# An antibody Fv against a ubiquitin-like domain

Target, a eukaryotic ubiquitin-like domain-containing protein: EVEYLNIRTVTQHGSEIFFKLKITTPFQKLMHAYCSRQGVSLSAVRFIFDGTDINETQTPAQLDMEDGDVIHVEVRQ

Starting Fv: VH: QVQLVQSGAEVKKPGASVKVSCKAFGYGSTLQTIHWVRQAPGQGLEWVGWIAGRYGYANYAQKFQGRVTMTRDTSISTAYMELSRLRSDDTAVYYCARLNISILALGIWGQGTMVTVSS VL: DIQMTQSPSSVSASVGDRVTIACRASESISSYLNWYQQRPGKAPQLLIYAASKLHSGVPSRFSGSGSGTDFTLTINSLQPEDFATYYCQQNYGQSWTFGGGTKLEIK

This is the structural model for those sequences.
């Protein structure tokens, strides 16, 4: 049985978008859905968990995430 | 503060299995994600895989797929690595290491467990 | 799995020297690269994470640089305690592979 998590994405301006993701699903799905919804390219933003950049090949399970955890989204300089 | 303490050295015959344990001690000693890394005598470090302490889900290096099983028992903060169908070239020191998710690196390492496979 | 190639496999140097160790990834790993030091008979210890960031307690004579596929660890003003084996490790995805190691020996 594969556990799902509710993950909060929070922007520099405080906007939140929620994603439901299996703990085994690479962040690619979340990142592409975020970028599609927001009209931005993946290369224009950073996704940050617990103070460090995460990439699209990593998974919530790998990072030992729990339900309701926050991914911060920042515009690249 | 957090320490990882591994089980003692093992001597095994070819074809057998070995199960190495890795227990987390210290203040705030939740298991978290544990990586296993081995080192044959005189050789470099070889990544074996990781297990998520919260979920028990594991990911293995291709080389070990089908021969390695990683498990954990959260009630005693202990991770396990079992390697089956042992060969002489599996002789190595096996380390466990705990992921520091804030820096995505292996900051805390166990002392290592020597596994010797000989006829 | 992403392959990591280190060079040189060994280097001989004197106290006070500057030493540079290279690490190459088989595909782009952005800055998802860590460096570890292993003294004889000891478990590895983290030196550098995210290609260039020093881990807590690591002396400033250590520095890391690079991104993409080519990375460098530099040790300025080599000290006696720096004679050890150094490993790079990519952490781009779910498989976290190591380079072959570089043994730093006293000349």
């Amino acid at each position: 049985e594969v556990e799902y998590l509710n993950i909060r994405t929070v922007t520099q301006h405080g906007s939140e978008i929620f994603f439901k993701l299996k703990i085994t699903t690479p962040f690619q799905k979340l990142m592409h859905a975020y970028c599609s919804r927001q009209g931005v390219s993946l290369s224009a933003v950073r996704f940050i968990f617990d103070g460090t950049d995460i990439n699209e090949t990593q998974t919530p399970a790998q990072l030992d995430m729990e339900d309701g955890d926050v991914i911060h989204v920042e515009v690249r300089q | 503060q957090v320490q990882l303490v591994q089980s003692g050295a093992e001597v095994k015959k070819p074809g057998a299995s070995v199960k190495v344990s890795c227990k987390a001690f210290g203040y705030g000693s939740t298991l978290q994600t544990i990586h296993w890394v081995r080192q044959a005598p005189g050789q470099g470090l070889e990544w074996v895989g990781w297990i998520a302490g919260r979920y028990g889900y594991a990911n293995y290096a291709q080389k070990f797929q089908g021969r390695v099983t990683m498990t954990r028992d959260t009630s005693i903060s202990t991770a396990y690595m079992e390697l089956s169908r042992l060969r002489s070239d599996d002789t190595a020191v096996y380390y466990c290491a705990r992921l520091n998710i804030s820096i995505l690196a292996l900051g805390i390492w166990g002392q290592g467990t020597m596994v010797t496979v000989s006829s | 799995d992403i392959q990591m190639t280190q060079s040189p496999s060994s280097v001989s140097a004197s106290v006070g020297d500057r030493v540079t160790i290279a690490c190459r990834a088989s595909e782009s790993i952005s800055s998802y690269l860590n460096w570890y030091q292993q003294r004889p008979g000891k478990a590895p210890q983290l030196l550098i994470y995210a290609a260039s960031k020093l881990h807590s307690g690591v002396p400033s004579r250590f520095s890391g640089s690079g991104s993409g596929t080519d990375f460098t660890l530099t040790i300025n003003s080599l000290q006696p305690e720096d004679f050890a084996t150094y490993y790079c490790q990519q952490n781009y995805g779910q498989s976290w592979t190591f380079g072959g190691g570089t043994k730093l020996e006293i000349k």

The site centres on a target loop running from Asp50 to Thr59, a short helix from Ala61 to Leu63, and the acidic stretch Asp64–Met65–Glu66. Antibody residues are marked HC (heavy chain) or LC (light chain), unmarked residues belong to the target, and numbering is sequential along each chain.

Structures and outcomes alike are computed, with each verdict resting on a predicted interface score and no experiment. Each round is compared with the reference, the best design so far.

## The third loops of HC and LC

Round 1, HC L104P/LC Y92F, is inferior by the score. In the reference, HC Leu104 rests against Thr52, while LC Tyr92 lies against Asn55 and Thr57 and hydrogen-bonds to them through its backbone. The variant cannot be placed reliably. Proline may distort the HC loop, but neither swap is tested alone.

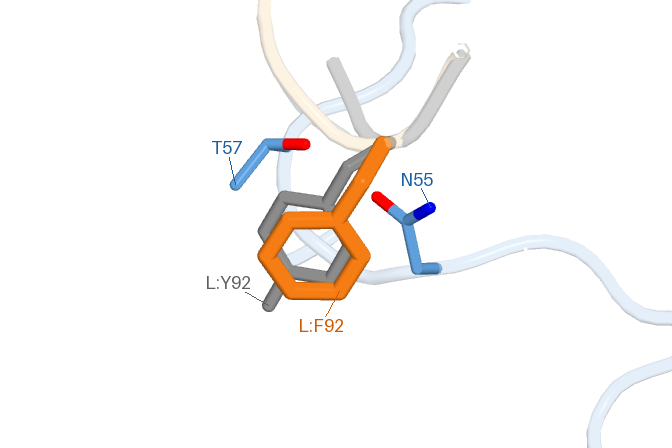
LC Y92F laid onto the reference pose, with the old side chain gray, the new one orange, and target Asn55 and Thr57 blue. Dashes in these pictures mark polar contacts in a single prediction; only those that persist from model to model count as bonds in the text.

Round 2 makes the swap HC S102R, and predicted binding is greatly reduced. HC Ser102 hydrogen-bonds to Asp50, whereas the arginine variant has no dependable pose. Although arginine complements aspartate in charge, it may be too long for a spot suited to a small hydroxyl side chain.

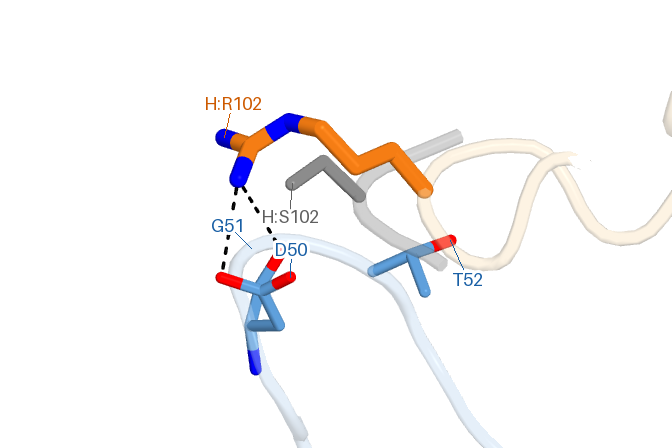
HC S102R beside target Asp50, Gly51 and Thr52.

## CDR-H2 and CDR-L3

With HC Y55H/LC W96Y, round 3 is far superior by the score and becomes the reference. HC Tyr55 lies against Glu3, Ile23, Ala61, Asp64 and Met65. The smaller histidine keeps the Ile23 contact and a hydrogen bond to the Met65 backbone, and adds a bond to Glu3. LC residue 96 only grazes Gln62 before and after, so the visible change is at HC 55, yet either swap could supply the gain.

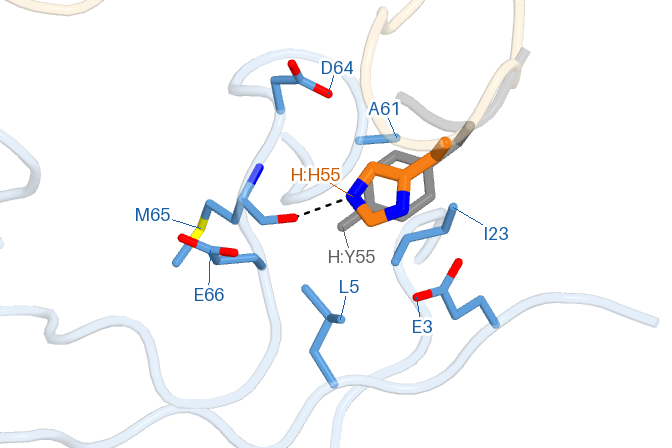
HC Y55H among target residues including Glu3, Ile23, Ala61 and Met65.

## Along the Asp50–Thr59 loop

Round 4, HC I101Y/S102L/L104N with LC Y92K, is expected to give a much weaker binder. The swaps replace HC Ile101 against Phe49, Asp50 and Leu63, the HC Ser102 hydroxyl at Asp50, HC Leu104 at Thr52, and the LC Tyr92 ring over Asn55 and Thr57. No trustworthy pose emerges to show which change matters most.

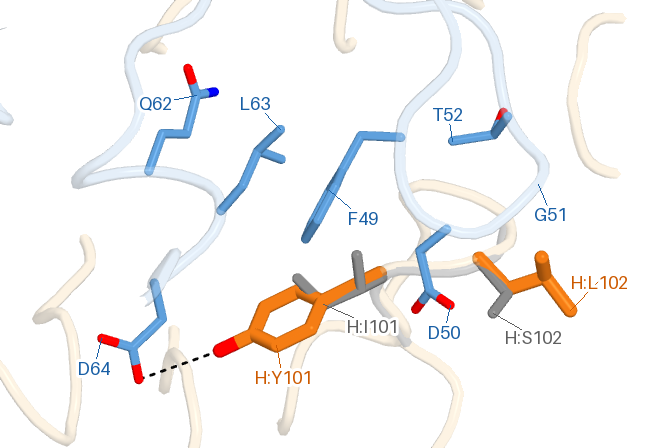
HC I101Y/S102L near target residues including Phe49, Asp50 and Leu63.

In round 5, LC N91S/G93K reduces predicted binding. LC residue 91 makes only marginal contact in either form. The LC Gly93 backbone, however, hydrogen-bonds to Thr57 and Gln62, which lysine merely brushes. HC Leu104 also loses Thr52, and LC Gln94 loses Thr59, suggesting a shift in how the loops sit.

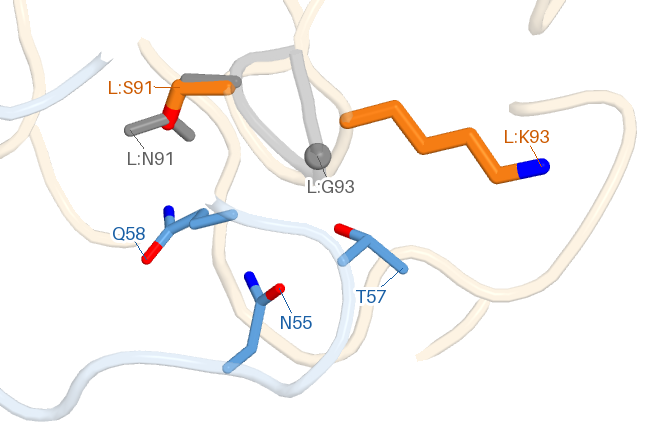
LC N91S/G93K with target Asn55, Thr57 and Gln58.

## The helix and its acidic flank

Round 6 combines HC T30N/T33V/H55Y with LC S95P and is inferior by the score. HC 30 and LC 95 have no lasting target contact either way. HC Val33 exchanges a hydrogen bond to the Gln62 backbone for contact with Asp64, and HC Tyr55 touches Glu3 without bonding to it. Backbone hydrogen bonds also disappear between HC Arg54 and Asp64 and between LC Gly93 and Gln62. No single swap can be blamed.

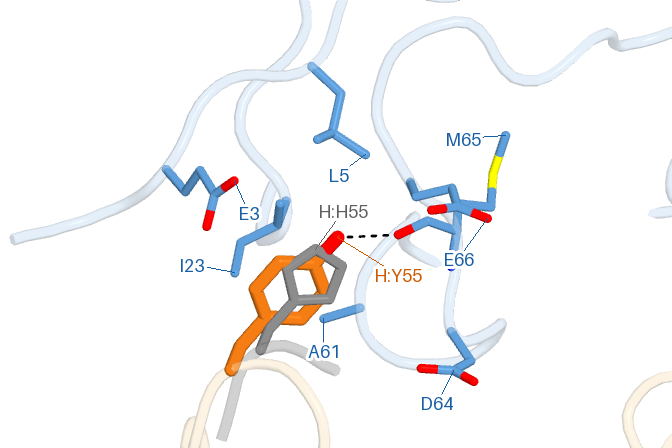
HC H55Y with nearby target residues, including Glu3, Ile23 and Met65.

Round 7 introduces HC R54K with LC Y32H/Y92R/G93V, and predicted binding is sharply reduced. In the reference, HC Arg54 bonds to Asp64 and forms a salt bridge with Glu66, LC Tyr32 bonds to the Asp53 backbone, LC Tyr92 covers Asn55 and Thr57, and LC Gly93 bonds to Thr57 and Gln62. The variant's placement is too uncertain to say what survives.

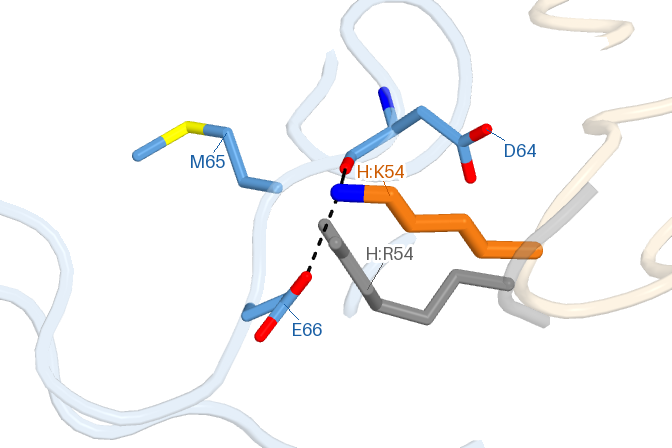
HC R54K next to target Asp64, Met65 and Glu66.

HC R54K/LC G93Q, in round 8, is far inferior by the score. Lysine keeps the Glu66 salt bridge but loses arginine's bond to the Asp64 backbone. LC Gln93 holds Gln62 but releases Thr57, and HC Thr33 loses its bond to Gln62, although LC Tyr96 gains one. Arginine's branched donor group, glycine's backbone freedom, or both may matter.

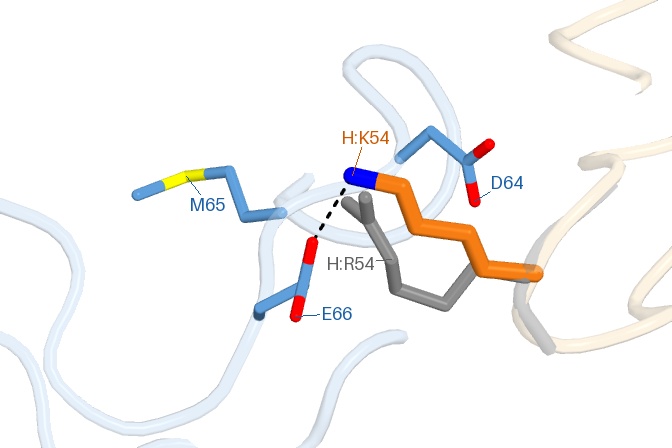
HC R54K facing the target stretch from Asp64 to Glu66.

Round 9 tests HC T33V alone, and predicted binding is improved, making this the reference. Threonine's hydrogen bond to the Gln62 backbone gives way to valine's contact with Asp64. The side chains are similar in shape, so this position may prefer a methyl to a hydroxyl that must shed water. The same swap appears in round 6, showing how a combination can conceal a useful change.

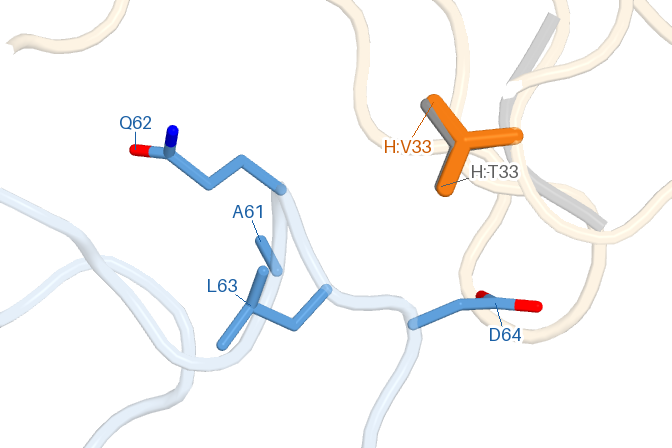
HC T33V beside target Ala61, Gln62, Leu63 and Asp64.

The round 10 variant, HC L99Y, is expected to be a much weaker binder. This CDR-H3 leucine just reaches Gln62, and tyrosine makes only glancing contact with Gln58, Gln62 and Leu63. HC Gly53 loses a backbone bond to Asp64, while LC Tyr96 gains a bond to Gln62. Crowding is plausible, but the contacts do not explain so large a drop.

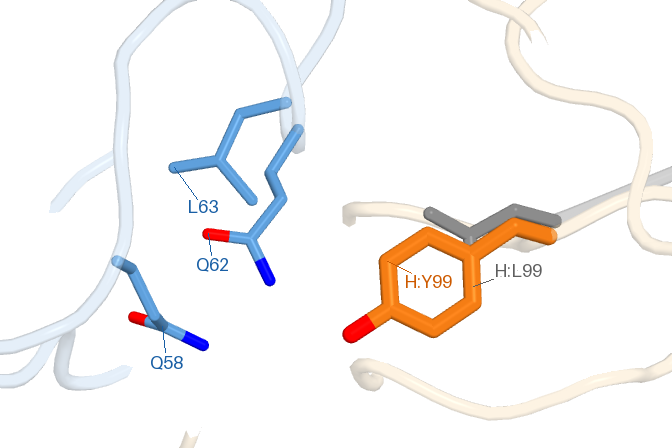
HC L99Y near target Gln58, Gln62 and Leu63.

## Around Thr52 and across the site

Round 11, HC Q32K/H55Y/L104R with LC Y32F, is superior by the score, and all four swaps carry forward. Where HC Leu104 simply touches Thr52, arginine also reaches Leu63 and hydrogen-bonds to the backbone of Phe49, Thr52 and Asp53. Backbone carbonyls are natural partners for its guanidinium group, a plausible but unisolated source of the gain.

LC Phe32 gives up tyrosine's hydrogen bonds and lies along Asp53, Ile54 and Asn55. HC Tyr55 loses histidine's Glu3 bond but reaches Ala61, and HC residue 32 stays at the fringe of Asp64. Nearby, HC Gly53 and HC Arg54 lose their backbone bonds with Asp64.

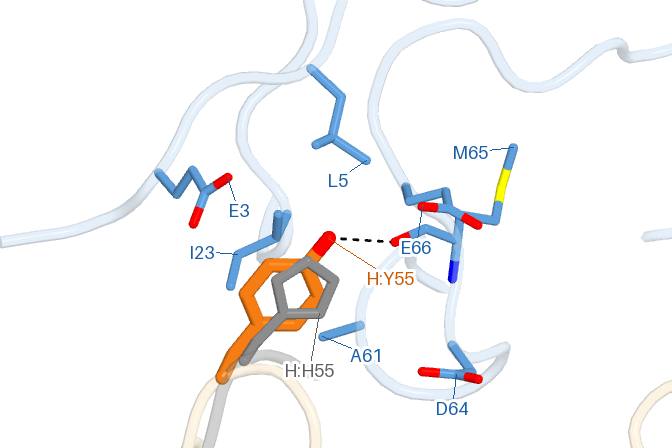
HC H55Y amid target residues including Glu3, Ile23, Ala61 and Met65.

In round 12, HC S102L reduces predicted binding. The backbone bond to Thr52 survives, but leucine can only lean against Asp50, where serine forms a hydrogen bond. As with arginine in round 2, the result suggests that this carboxylate is best met by a small polar partner.

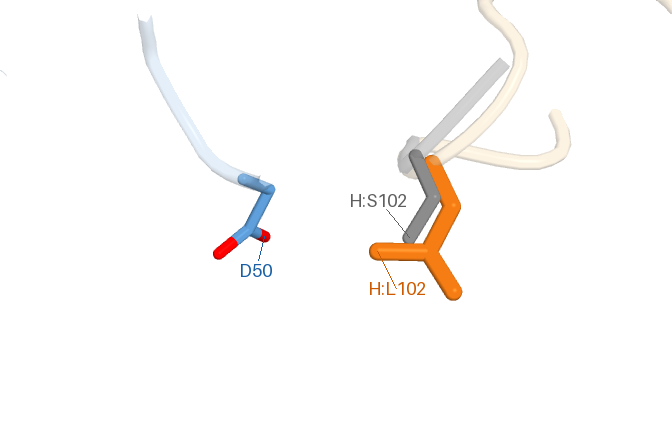
HC S102L against target Asp50.

Round 13 applies HC R54P/S102T with LC F32L/G93N and is far inferior by the score. Proline cannot reproduce the HC Arg54 salt bridges to Asp64 and Glu66, and threonine adds a branch beside Asp50. The LC swaps remove the ring along Asp53–Asn55 and the glycine bonded to Gln62. Without a reliable pose, the cause remains open.

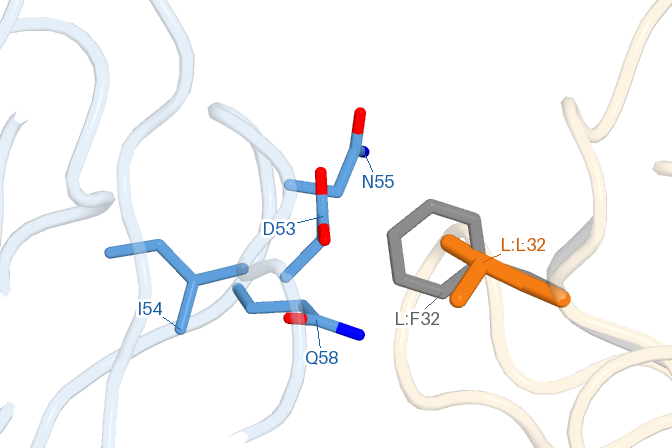
LC F32L laid onto the reference pose, with target Asp53, Ile54, Asn55 and Gln58.

With HC I103L in round 14, predicted binding is essentially unchanged, and the reference stays. Isoleucine only skims Thr52, and leucine makes no persistent contact. Hydrogen bonds from HC Arg104 to the Asp53 backbone and from the LC Tyr92 side chain to Asn55 drop out at no evident cost.

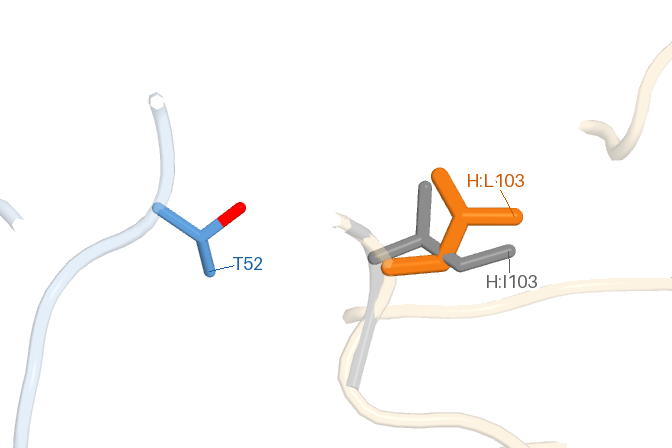
HC I103L near target Thr52.

Round 15, HC I103Q, is about level by the score and is not kept. Glutamine also fails to settle against the target, so this position appears to contribute little directly. HC Ser102 loses its Asp50 bond and HC Arg104 its Asp53 bond. Serine's advantage may therefore owe as much to its size as to its hydrogen bond.

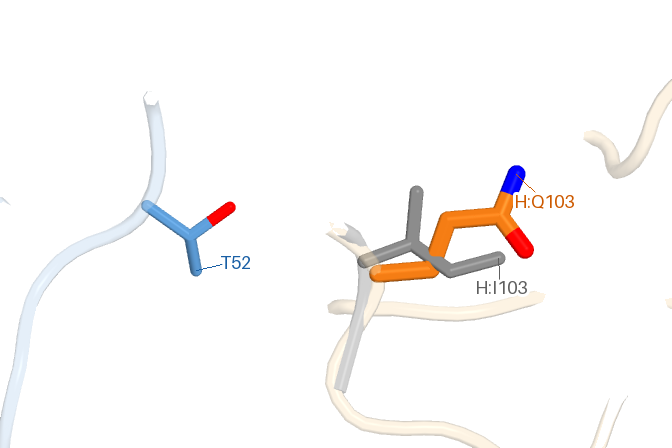
HC I103Q alongside target Thr52.

## Aromatic residues of CDR-H2 and CDR-L1

Round 16, HC Y55H/LC F32Y, leaves predicted binding about unchanged, and the reference stands. Histidine bonds to Glu3 but leaves Ala61, while LC Tyr32 contacts only Asn55. HC Arg54 regains backbone bonds with Asp64 as HC Ile101 loses touch with that residue. The ring pairs may be nearly equivalent, or their effects may cancel.

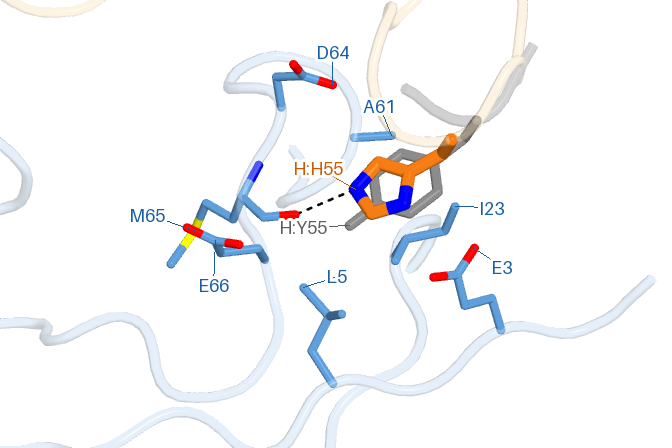
HC Y55H with surrounding target residues, including Glu3, Ile23 and Ala61.

HC W50M, in round 17, is expected to make a weaker binder. Tryptophan spans Ala61 and Gln62, whereas methionine meets only Gln62, and several LC contacts rearrange. A broad, rigid ring probably covers this helix better than a flexible chain.

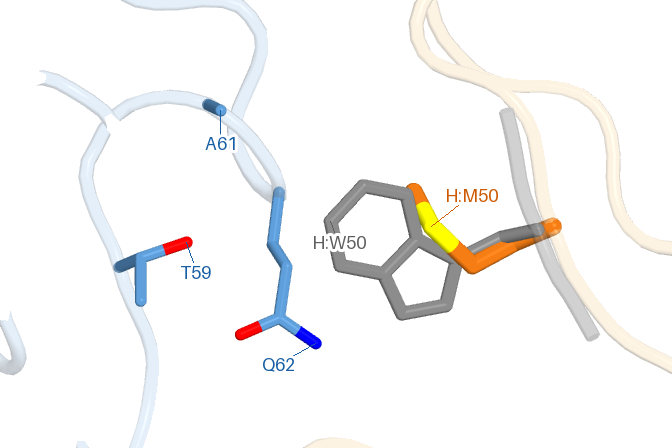
HC W50M beside target Thr59, Ala61 and Gln62.

## The whole interface

The best design is that of round 11, far superior to the start by the score and with a confidently predicted interface. It differs from the start by HC Q32K/T33V/L104R and LC Y32F/W96Y.

Final Fv: VH: QVQLVQSGAEVKKPGASVKVSCKAFGYGSTLKVIHWVRQAPGQGLEWVGWIAGRYGYANYAQKFQGRVTMTRDTSISTAYMELSRLRSDDTAVYYCARLNISIRALGIWGQGTMVTVSS VL: DIQMTQSPSSVSASVGDRVTIACRASESISSFLNWYQQRPGKAPQLLIYAASKLHSGVPSRFSGSGSGTDFTLTINSLQPEDFATYYCQQNYGQSYTFGGGTKLEIK

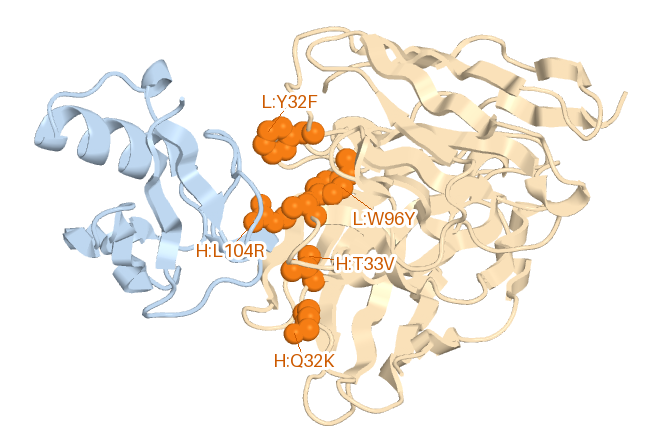
The final complex, with the target pale blue, the Fv pale orange, and side chains that differ from the start as orange spheres.

At the helix and its acidic flank, the predictions favor the broad ring of HC Trp50 and the small nonpolar HC Val33, with leucine rather than tyrosine at HC 99. At Asp50 they favor the compact HC Ser102 over leucine or arginine. These preferences rest on single swaps.

Contacts and combined swaps suggest the rest: HC Arg54 to pair with Asp64 and Glu66, HC Arg104 to bond with the backbone around Thr52, and nonpolar HC Ile101 against Phe49 and Leu63. Rings suit HC 55, LC 32 and LC 92, while LC Tyr96 accompanies a large gain without a clear contact role. HC 103 tolerates both substitutes tried.

The predictions argue against replacing LC Gly93 or putting proline into the contact loops, since every such variant fares worse, though always alongside other swaps. Positive charge alone does not appear to satisfy this acidic surface: the side chain must also fit the space available.